The target is an ASCH domain-containing protein from Eubacteriales; the sequence shown may be only one domain of it.

Target sequence: MLHEMRLKPDPFEGIEAGKKKIEFRLWDEKRRLIKPGDKILFTNTDTGQNILTYVVDIHKADSFVQLKEVLVKKNLIEENDFEPSTMLKYYSSEEEKEYGVVGVEIALLSD

Starting binder, 85 residues: QPLTREERREFERAERQVEALGREYERALRRNDEAAAEDTERRLRLAFVDNHRRLSKLSEEARERYVEAFLRIVDRLEALRRALQ

Predicted structure:
Amino acid sequence: MLHEMRLKPDPFEGIEAGKKKIEFRLWDEKRRLIKPGDKILFTNTDTGQNILTYVVDIHKADSFVQLKEVLVKKNLIEENDFEPSTMLKYYSSEEEKEYGVVGVEIALLSD
Amino acid sequence: QPLTREERREFERAERQVEALGREYERALRRNDEAAAEDTERRLRLAFVDNHRRLSKLSEEARERYVEAFLRIVDRLEALRRALQ
Repeated sequence: MLHEMRLKPDPFEGIEAGKKKIEFRLWDEKRRLIKPGDKILFTNTDTGQNILTYVVDIHKADSFVQLKEVLVKKNLIEENDFEPSTMLKYYSSEEEKEYGVVGVEIALLSD
Repeated sequence: QPLTREERREFERAERQVEALGREYERALRRNDEAAAEDTERRLRLAFVDNHRRLSKLSEEARERYVEAFLRIVDRLEALRRALQ
């Protein structure tokens, strides 16, 4: 299945460079449709440029703090790659508790 | 780029597993067995995660070939599902 998602330039460029391997979201209705082996087309919100990825794995947790701990332990991110408190810009604490959270593990689909 | 003998052996094992699950899914779709189709798809996705991780440890080429093979199978199964609706 193909999913479409939007990213600001910095995270988009991180994917393009092969440095960003995890996308962080609420485990909401739309994200629950994403399965390992699906495709995600990311669009840069500023440039409109696209990049095609595939889903390597889905990592669920009750909170972004717990998700970070799990991903660091698995060596999928480093401590300074993600600060959970930054997600409060996008999601309330109530939403985080209601839906839970997800790290969508991605890789570039080879050209 | 050719695979090493070990890489080819592991790739072929992963490919056979995905092909077998694909045939199981196809049979469930053709007999309109929604529960079996859902269970088989779940197992197919779990197999992808496991095989992707295992082949990635061997080489980028083995991983890339596996992803291509998996996507071909999934694309065929999705087309079949649409055709049977």

Every structure and every binding outcome described here is computed by a model; none has been measured.

The first round tries V49R/E64T on the starting design, which serves as the first template. V49, on the binder's second helix, rests against the target's P36 and D57. E64, on the third helix, hydrogen-bonds to the target's S110. The pair is predicted to weaken binding. R49 keeps its contact with D57 but loses P36, and T64 has no lasting contact with the target. Arginine's charge is opposite to that of D57, but this probably does not make up for the lost nonpolar packing and the lost hydrogen bond. The template stays as it was.

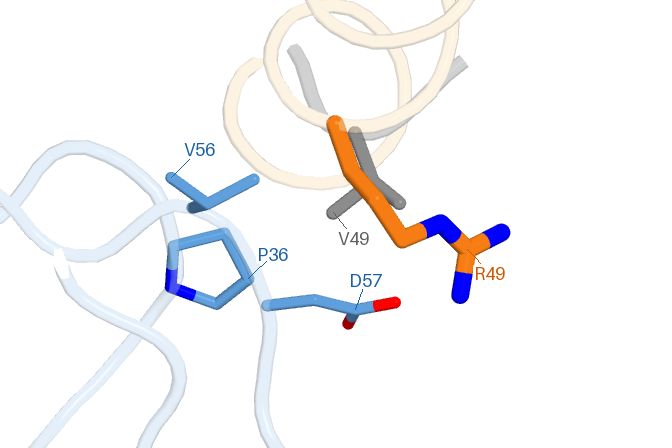
V49R in close-up, with the old side chain in gray, the new one in orange and the target's P36, V56 and D57 in blue. Here and below, any dashes link polar atoms that lie close in one sampled model; some don't hold up in repeat predictions, and the text doesn't count them.

The next round moves along helix 3 with L71E/E78D. In the template, L71 packs against the target's K39 and L109, while E78 hydrogen-bonds to the backbone of the target's M1. Computed binding goes down. The binder settles into a different pose, in which neither E71 nor D78 holds a steady contact with the target. A likely factor is that glutamate puts a charge where leucine had been covering the nonpolar L109. The shift in pose makes it hard to say more, and the starting design remains the template.

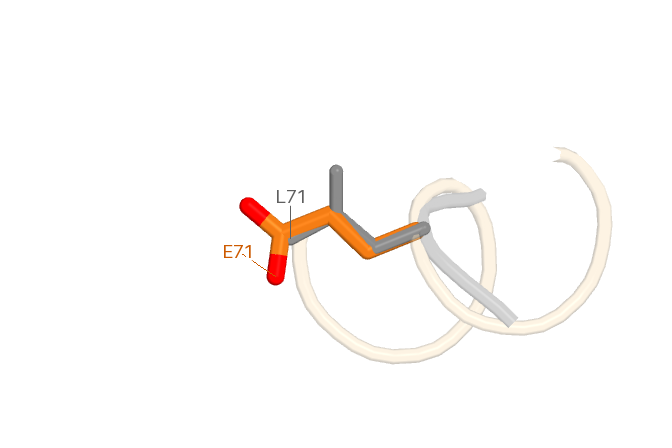
L71E in close-up, with the old binder laid onto the new pose; no target residue is close enough to be drawn.

H52K/L71M comes next. H52, on helix 2, hydrogen-bonds to the target's Y54 and also packs on Y54 and V56. L71 still covers K39 and L109. The double substitution comes out far behind in the prediction, and the model no longer commits to a binding pose, so there are no new contacts to read. Methionine is still nonpolar, whereas lysine gives up histidine's aromatic ring beside Y54. That makes position 52 the more obvious suspect, though the round does not separate the two. The template is unchanged.

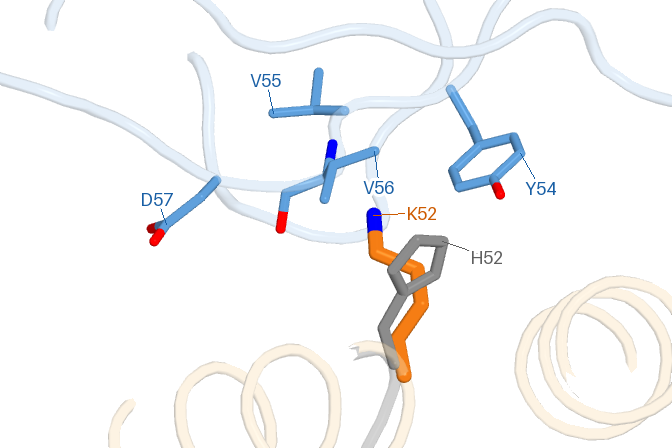
H52K in close-up, with the variant laid onto the earlier design's pose and the target's Y54, V55, V56 and D57 shown.

With E68N/L71I, one substitution falls on a residue that has no steady contact with the target, E68. The other exchanges L71, packed on K39 and L109, for a side chain of the same size but different branching. This pair is predicted to strengthen binding. I71 keeps both of leucine's contacts, and N68 now lies lightly against the target's L109 and S110. A neutral asparagine may sit more easily there than a charged glutamate, but the gain belongs to the pair. N68 and I71 are carried forward in the new template.

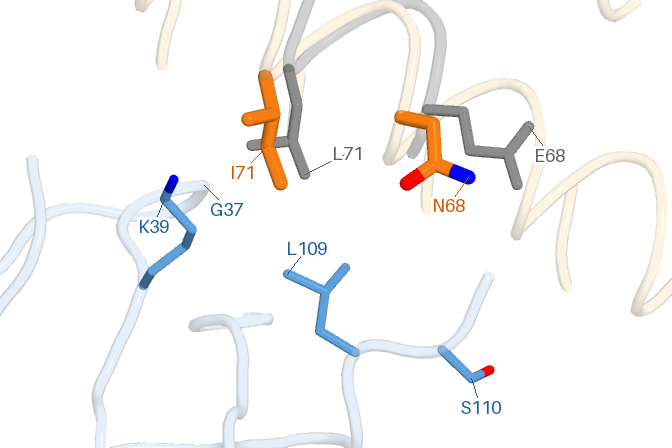
L71I and E68N in close-up, with the target's G37, K39, L109 and S110.

R53S/V67R/E78P changes three positions at once. In the current template, R53 makes only slight contact with the target's D57, V67 packs on Y54, and E78 holds the backbone of M1 through a hydrogen bond. The triple substitution is expected to hurt badly, and its placement on the target becomes uncertain. Proline is a poor fit inside a helix, and at position 78 it also removes the side chain that reached M1. Arginine at 67 trades a small nonpolar group for a long charged one. Any of these could be responsible, and the template stands.

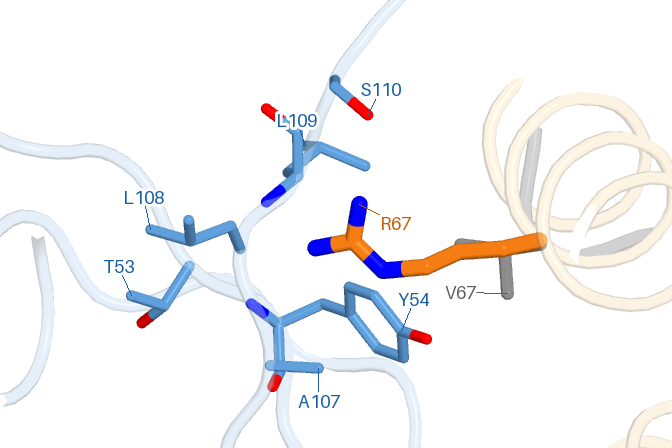
V67R in close-up, with the variant laid onto the earlier design's pose and the target's T53, Y54, A107, L108, L109 and S110 shown.

The following round is V49W/E64K/E78Q. V49 packs on P36 and D57. E64, which now only grazes S110, would have its charge reversed. E78, bonded to the backbone of M1, would become neutral. Predicted affinity falls a long way, with no reliable pose for the variant. Tryptophan is much larger than valine and may simply not fit against P36, but the two charge changes on helix 3 could matter as much. None of the three is kept.

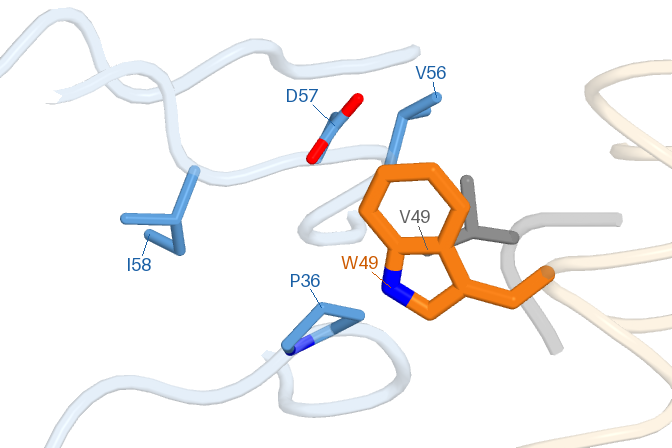
V49W in close-up, with the target's P36, V56, D57 and I58.

Q1H/F11L leaves the interface altogether. Q1 is in the loop at the start of the binder and F11 is on helix 1; neither has a steady contact with the target. The pair comes out ahead in the prediction. H1 and L11 do not touch the target either, so the contacts offer no explanation. An effect on the binder's own fold is possible, but nothing here shows it. Both substitutions join the template.

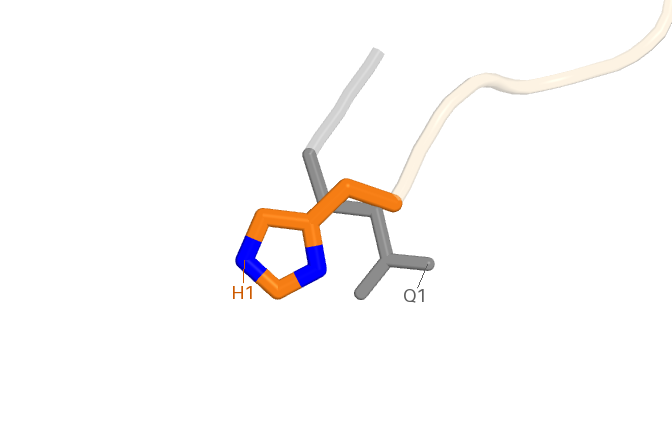
Q1H in close-up; no target residue is close enough to be drawn.

L58F/I71Q pairs a residue away from the target with one in contact. L58, on helix 2, has no steady target contact, while I71 packs on K39 and L109. Computed binding drops sharply, and the model cannot place the variant with confidence. Glutamine is polar where isoleucine was covering L109, which probably costs nonpolar packing. A larger side chain at 58 could also disturb the binder itself, so the blame may be shared. The template keeps L58 and I71.

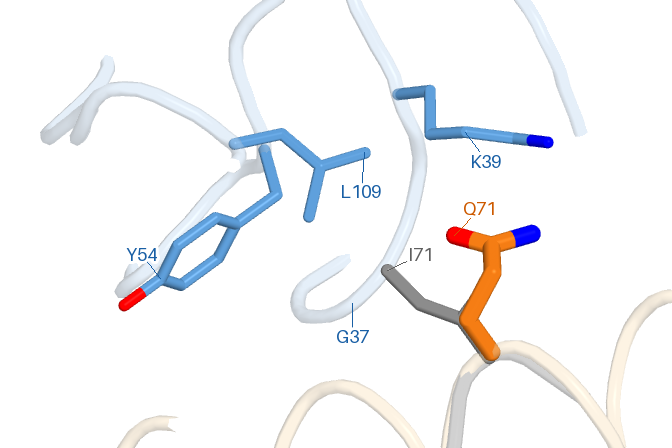
I71Q in close-up, with the variant laid onto the earlier design's pose and the target's G37, K39, Y54 and L109 shown.

In E19R/E64D, E19 is on helix 1 with no target contact, and E64 lightly meets S110. The round is expected to enhance affinity. D64 keeps the same light touch on S110, and R19 remains clear of the target. Elsewhere, the hydrogen bond from the binder's R63 to the target's Y54 disappears, so the prediction improves despite a lost contact. The visible contacts do not account for the gain. R19 and D64 enter the template.

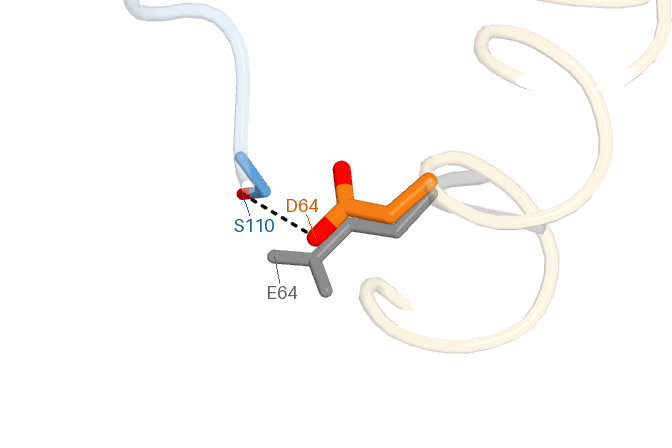
E64D in close-up, with the target's S110.

R63Q/N68F/D75P works along helix 3. R63 now only brushes Y54, N68 lies lightly on L109 and S110, and D75 forms a salt bridge with the target's K39. The triple substitution is predicted to weaken binding severely, and no dependable pose comes with it. The clearest chemical loss is at 75, where proline removes the negative charge facing K39 and is also likely to strain the helix. Whether Q63 or F68 adds to the damage cannot be told. The template is retained.

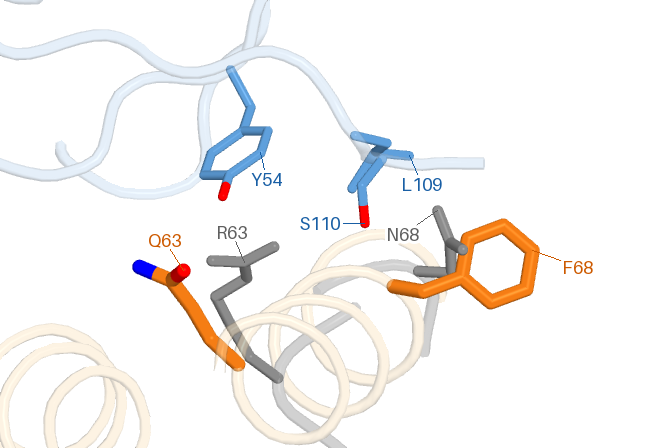
N68F and R63Q in close-up, with the target's Y54, L109 and S110.

R45K/R63F tests one of the busiest residues on helix 2. R45 packs on the target's K35 and P36, hydrogen-bonds to the backbone of P36 and forms a salt bridge with D38. R63 has only its faint contact with Y54. The outcome is far worse than the template, with the binding pose left unresolved. Lysine keeps the positive charge, but its smaller end group offers fewer hydrogen bonds than arginine's, so it may not be able to do all of R45's jobs at once. F63 is changed in the same round and could contribute. Both arginines stay.

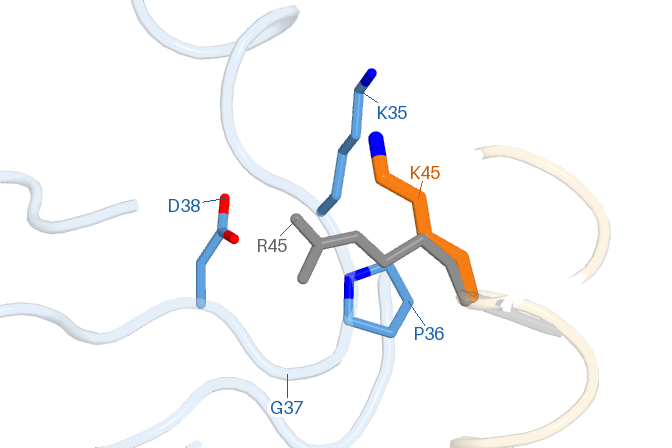
R45K in close-up, with the variant laid onto the earlier design's pose and the target's K35, P36, G37 and D38 shown.

E41L/F48I/E78R begins with E41, which forms a salt bridge with the target's K35. F48 packs across P36, G37, Y54 and V56. E78 bonds to the backbone of M1 and packs on it, although its negative charge sits close to the target's D38. Reversing that charge might look attractive, yet the three together are expected to hurt greatly, and the model gives no trustworthy pose. Leucine cannot pair with K35, and isoleucine lacks the aromatic ring of F48. Those losses may outweigh any relief near D38. The template does not change.

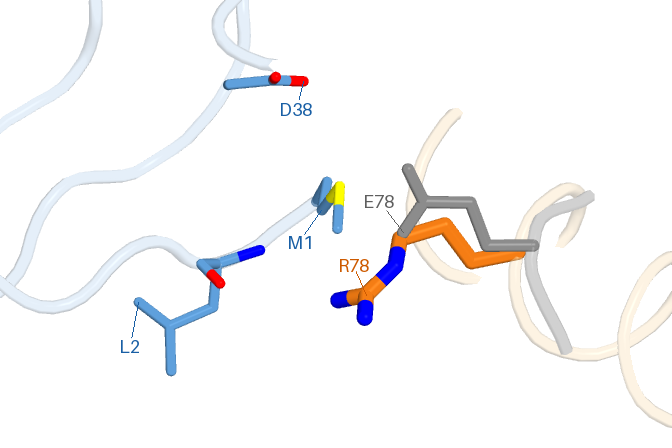
E78R in close-up, with the variant laid onto the earlier design's pose and the target's M1, L2 and D38 shown.

R45F/D64S/F70Y returns to R45, with its packing on K35 and P36, its hydrogen bond to the backbone of P36 and its salt bridge to D38. D64 grazes S110, and F70, on helix 3, packs on G37. Predicted affinity is greatly reduced, and the variant's position on the target is unclear. Phenylalanine has no charge to offer D38, which is probably a serious loss. F70Y keeps the ring and adds a polar hydroxyl, but its share cannot be isolated. The template carries on with R45, D64 and F70.

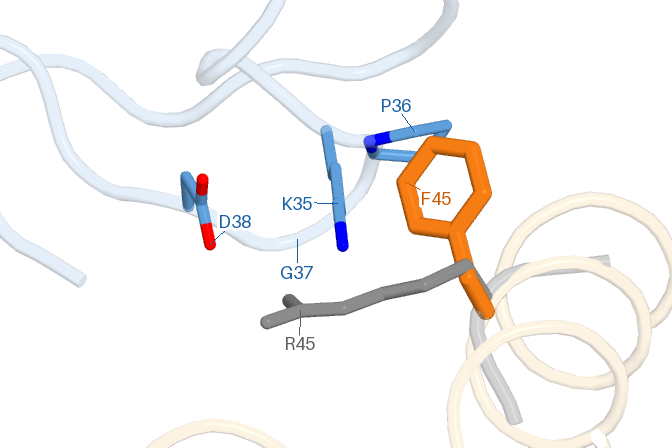
R45F in close-up, with the variant laid onto the earlier design's pose and the target's K35, P36, G37 and D38 shown.

I71L/E78D puts leucine back at 71, where I71 packs on K39 and L109, and shortens E78, which bonds to the backbone of M1 and packs on that residue. The round comes out behind the template, though without the collapse of the pose seen in several others. L71 makes the same contacts as I71. D78 keeps the hydrogen bond to M1 but loses the packing against it, plausibly because aspartate is shorter. That points toward position 78, without clearing leucine. I71 and E78 are kept.

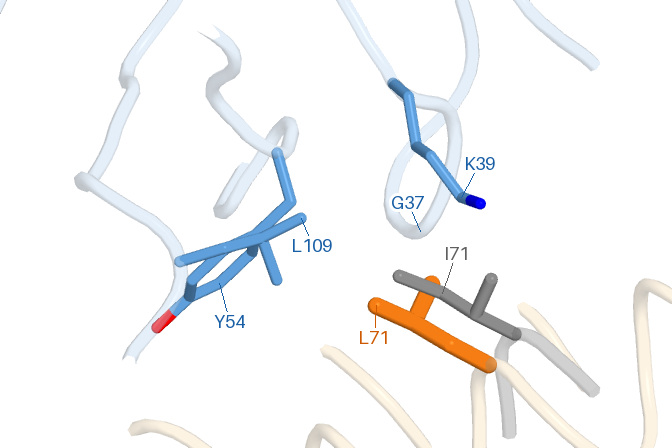
I71L in close-up, with the target's G37, K39, Y54 and L109.

F48D/F70T removes two aromatic rings. F48 spans P36, G37, Y54 and V56, and F70 packs on G37. Computed binding falls steeply, and the model finds no pose it can stand behind. Aspartate brings a charge into a largely nonpolar contact, and threonine is both smaller and more polar than phenylalanine. Both changes probably cost packing, in proportions the round cannot show. The template is untouched.

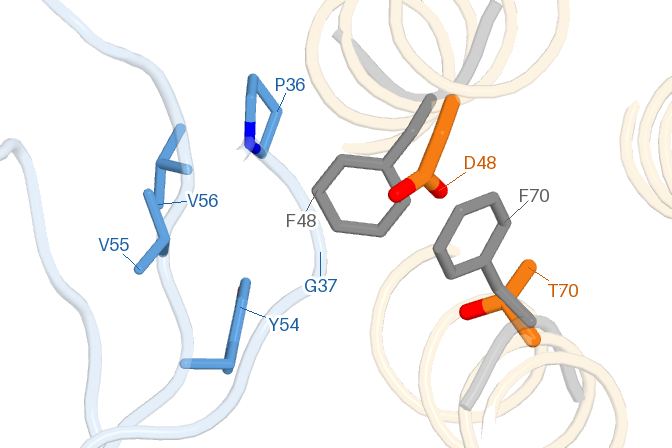
F48D and F70T in close-up, with the variant laid onto the earlier design's pose and the target's P36, G37, Y54, V55 and V56 shown.

F48L/V67I is much gentler on paper, since both positions stay nonpolar. F48 has the same four target neighbors, and V67 packs on Y54. Even so, the pair is predicted to be far weaker than the template, again without a confident placement. Leucine lacks the flat ring of phenylalanine, and isoleucine is slightly larger than valine. Either the missing ring or the extra bulk could be at fault. F48 and V67 remain.

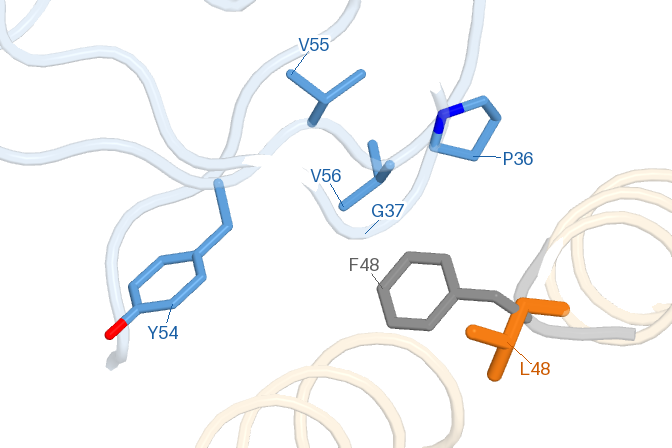
F48L in close-up, with the target's P36, G37, Y54, V55 and V56.

V67D/F70I changes two neighbors on helix 3: V67, against Y54, and F70, against G37. This too is expected to reduce affinity by a wide margin, and the pose cannot be trusted. Aspartate replaces a nonpolar contact with a charge, which likely suits the face of Y54 poorly. Isoleucine at 70 stays nonpolar but loses the ring. The template holds.

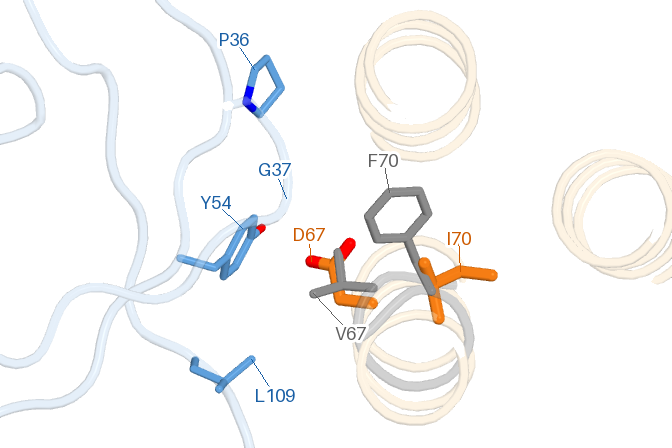
V67D and F70I in close-up, with the variant laid onto the earlier design's pose and the target's P36, G37, Y54 and L109 shown.

Y25F/A36R/E61L lies outside the contact surface: Y25 is on helix 1, A36 on helix 2 and E61 on helix 3, none with a steady target contact. The prediction favors the triple substitution over the template. F25, R36 and L61 do not reach the target either, so the contacts cannot explain the improvement or divide it among the three. All three are adopted.

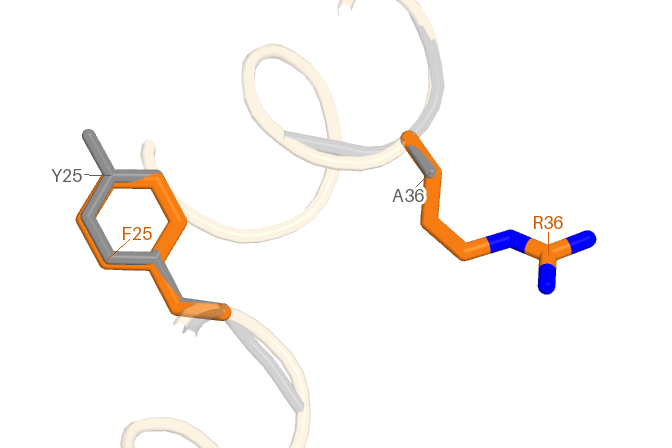
Y25F and A36R in close-up; no target residue is close enough to be drawn.

The template after this round is the best design overall, and it is predicted to bind far better than the starting one. It differs from the start by Q1H, F11L, E19R, Y25F, A36R, E61L, E64D, E68N and L71I.

Final binder: HPLTREERRELERAERQVRALGREFERALRRNDEARAEDTERRLRLAFVDNHRRLSKLSELARDRYVNAFIRIVDRLEALRRALQ

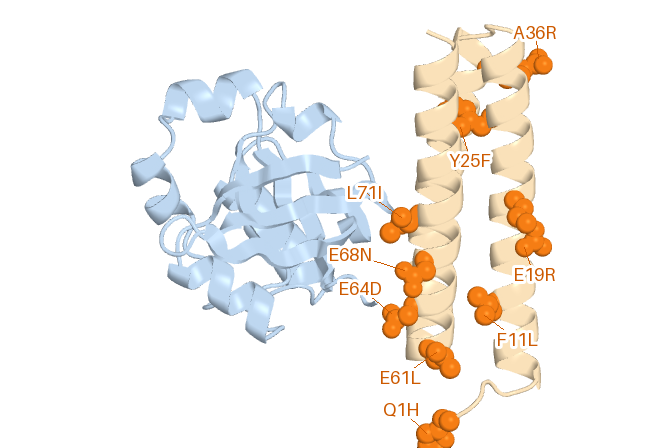
The whole final complex, with the target in pale blue, the binder in pale orange and the side chains that differ from the start as orange spheres.

What the predictions favor against this target is a nonpolar core framed by well-placed charges. On helix 2, F48 covers P36, G37, Y54 and V56, and isoleucine, leucine and aspartate all appear in rounds that fare far worse. An aromatic residue is the safest choice there. F70, on G37, shows the same pattern with tyrosine, threonine and isoleucine. V67, on Y54, looks best left as a small nonpolar residue, and V49, on P36 and D57, gains nothing from arginine or tryptophan. At 71, facing K39 and L109, isoleucine is favored. Glutamate and glutamine both appear in losing rounds, as do methionine and a return to leucine.

Among the polar positions, R45 matters for P36 and D38, and neither lysine nor phenylalanine stands in for it in the rounds tried. H52 is worth keeping beside Y54. E41 and D75 supply negative charge to the target's K35 and K39, and R53 supplies positive charge to D57. E78 should stay glutamate for M1, despite the nearby D38: aspartate, glutamine, arginine and proline all occur in losing rounds. At 64, near S110, an acid is favored over threonine, lysine or serine.

Nearly all of these lessons come from substitutions made together, so they are strong hints rather than isolated effects. The things to avoid are charges in the nonpolar core, proline within the helices, and the assumption that a similar side chain will do. Some predicted gains also come from positions that never touch the target, so residues away from the interface deserve attention too, even where the contacts give no reason.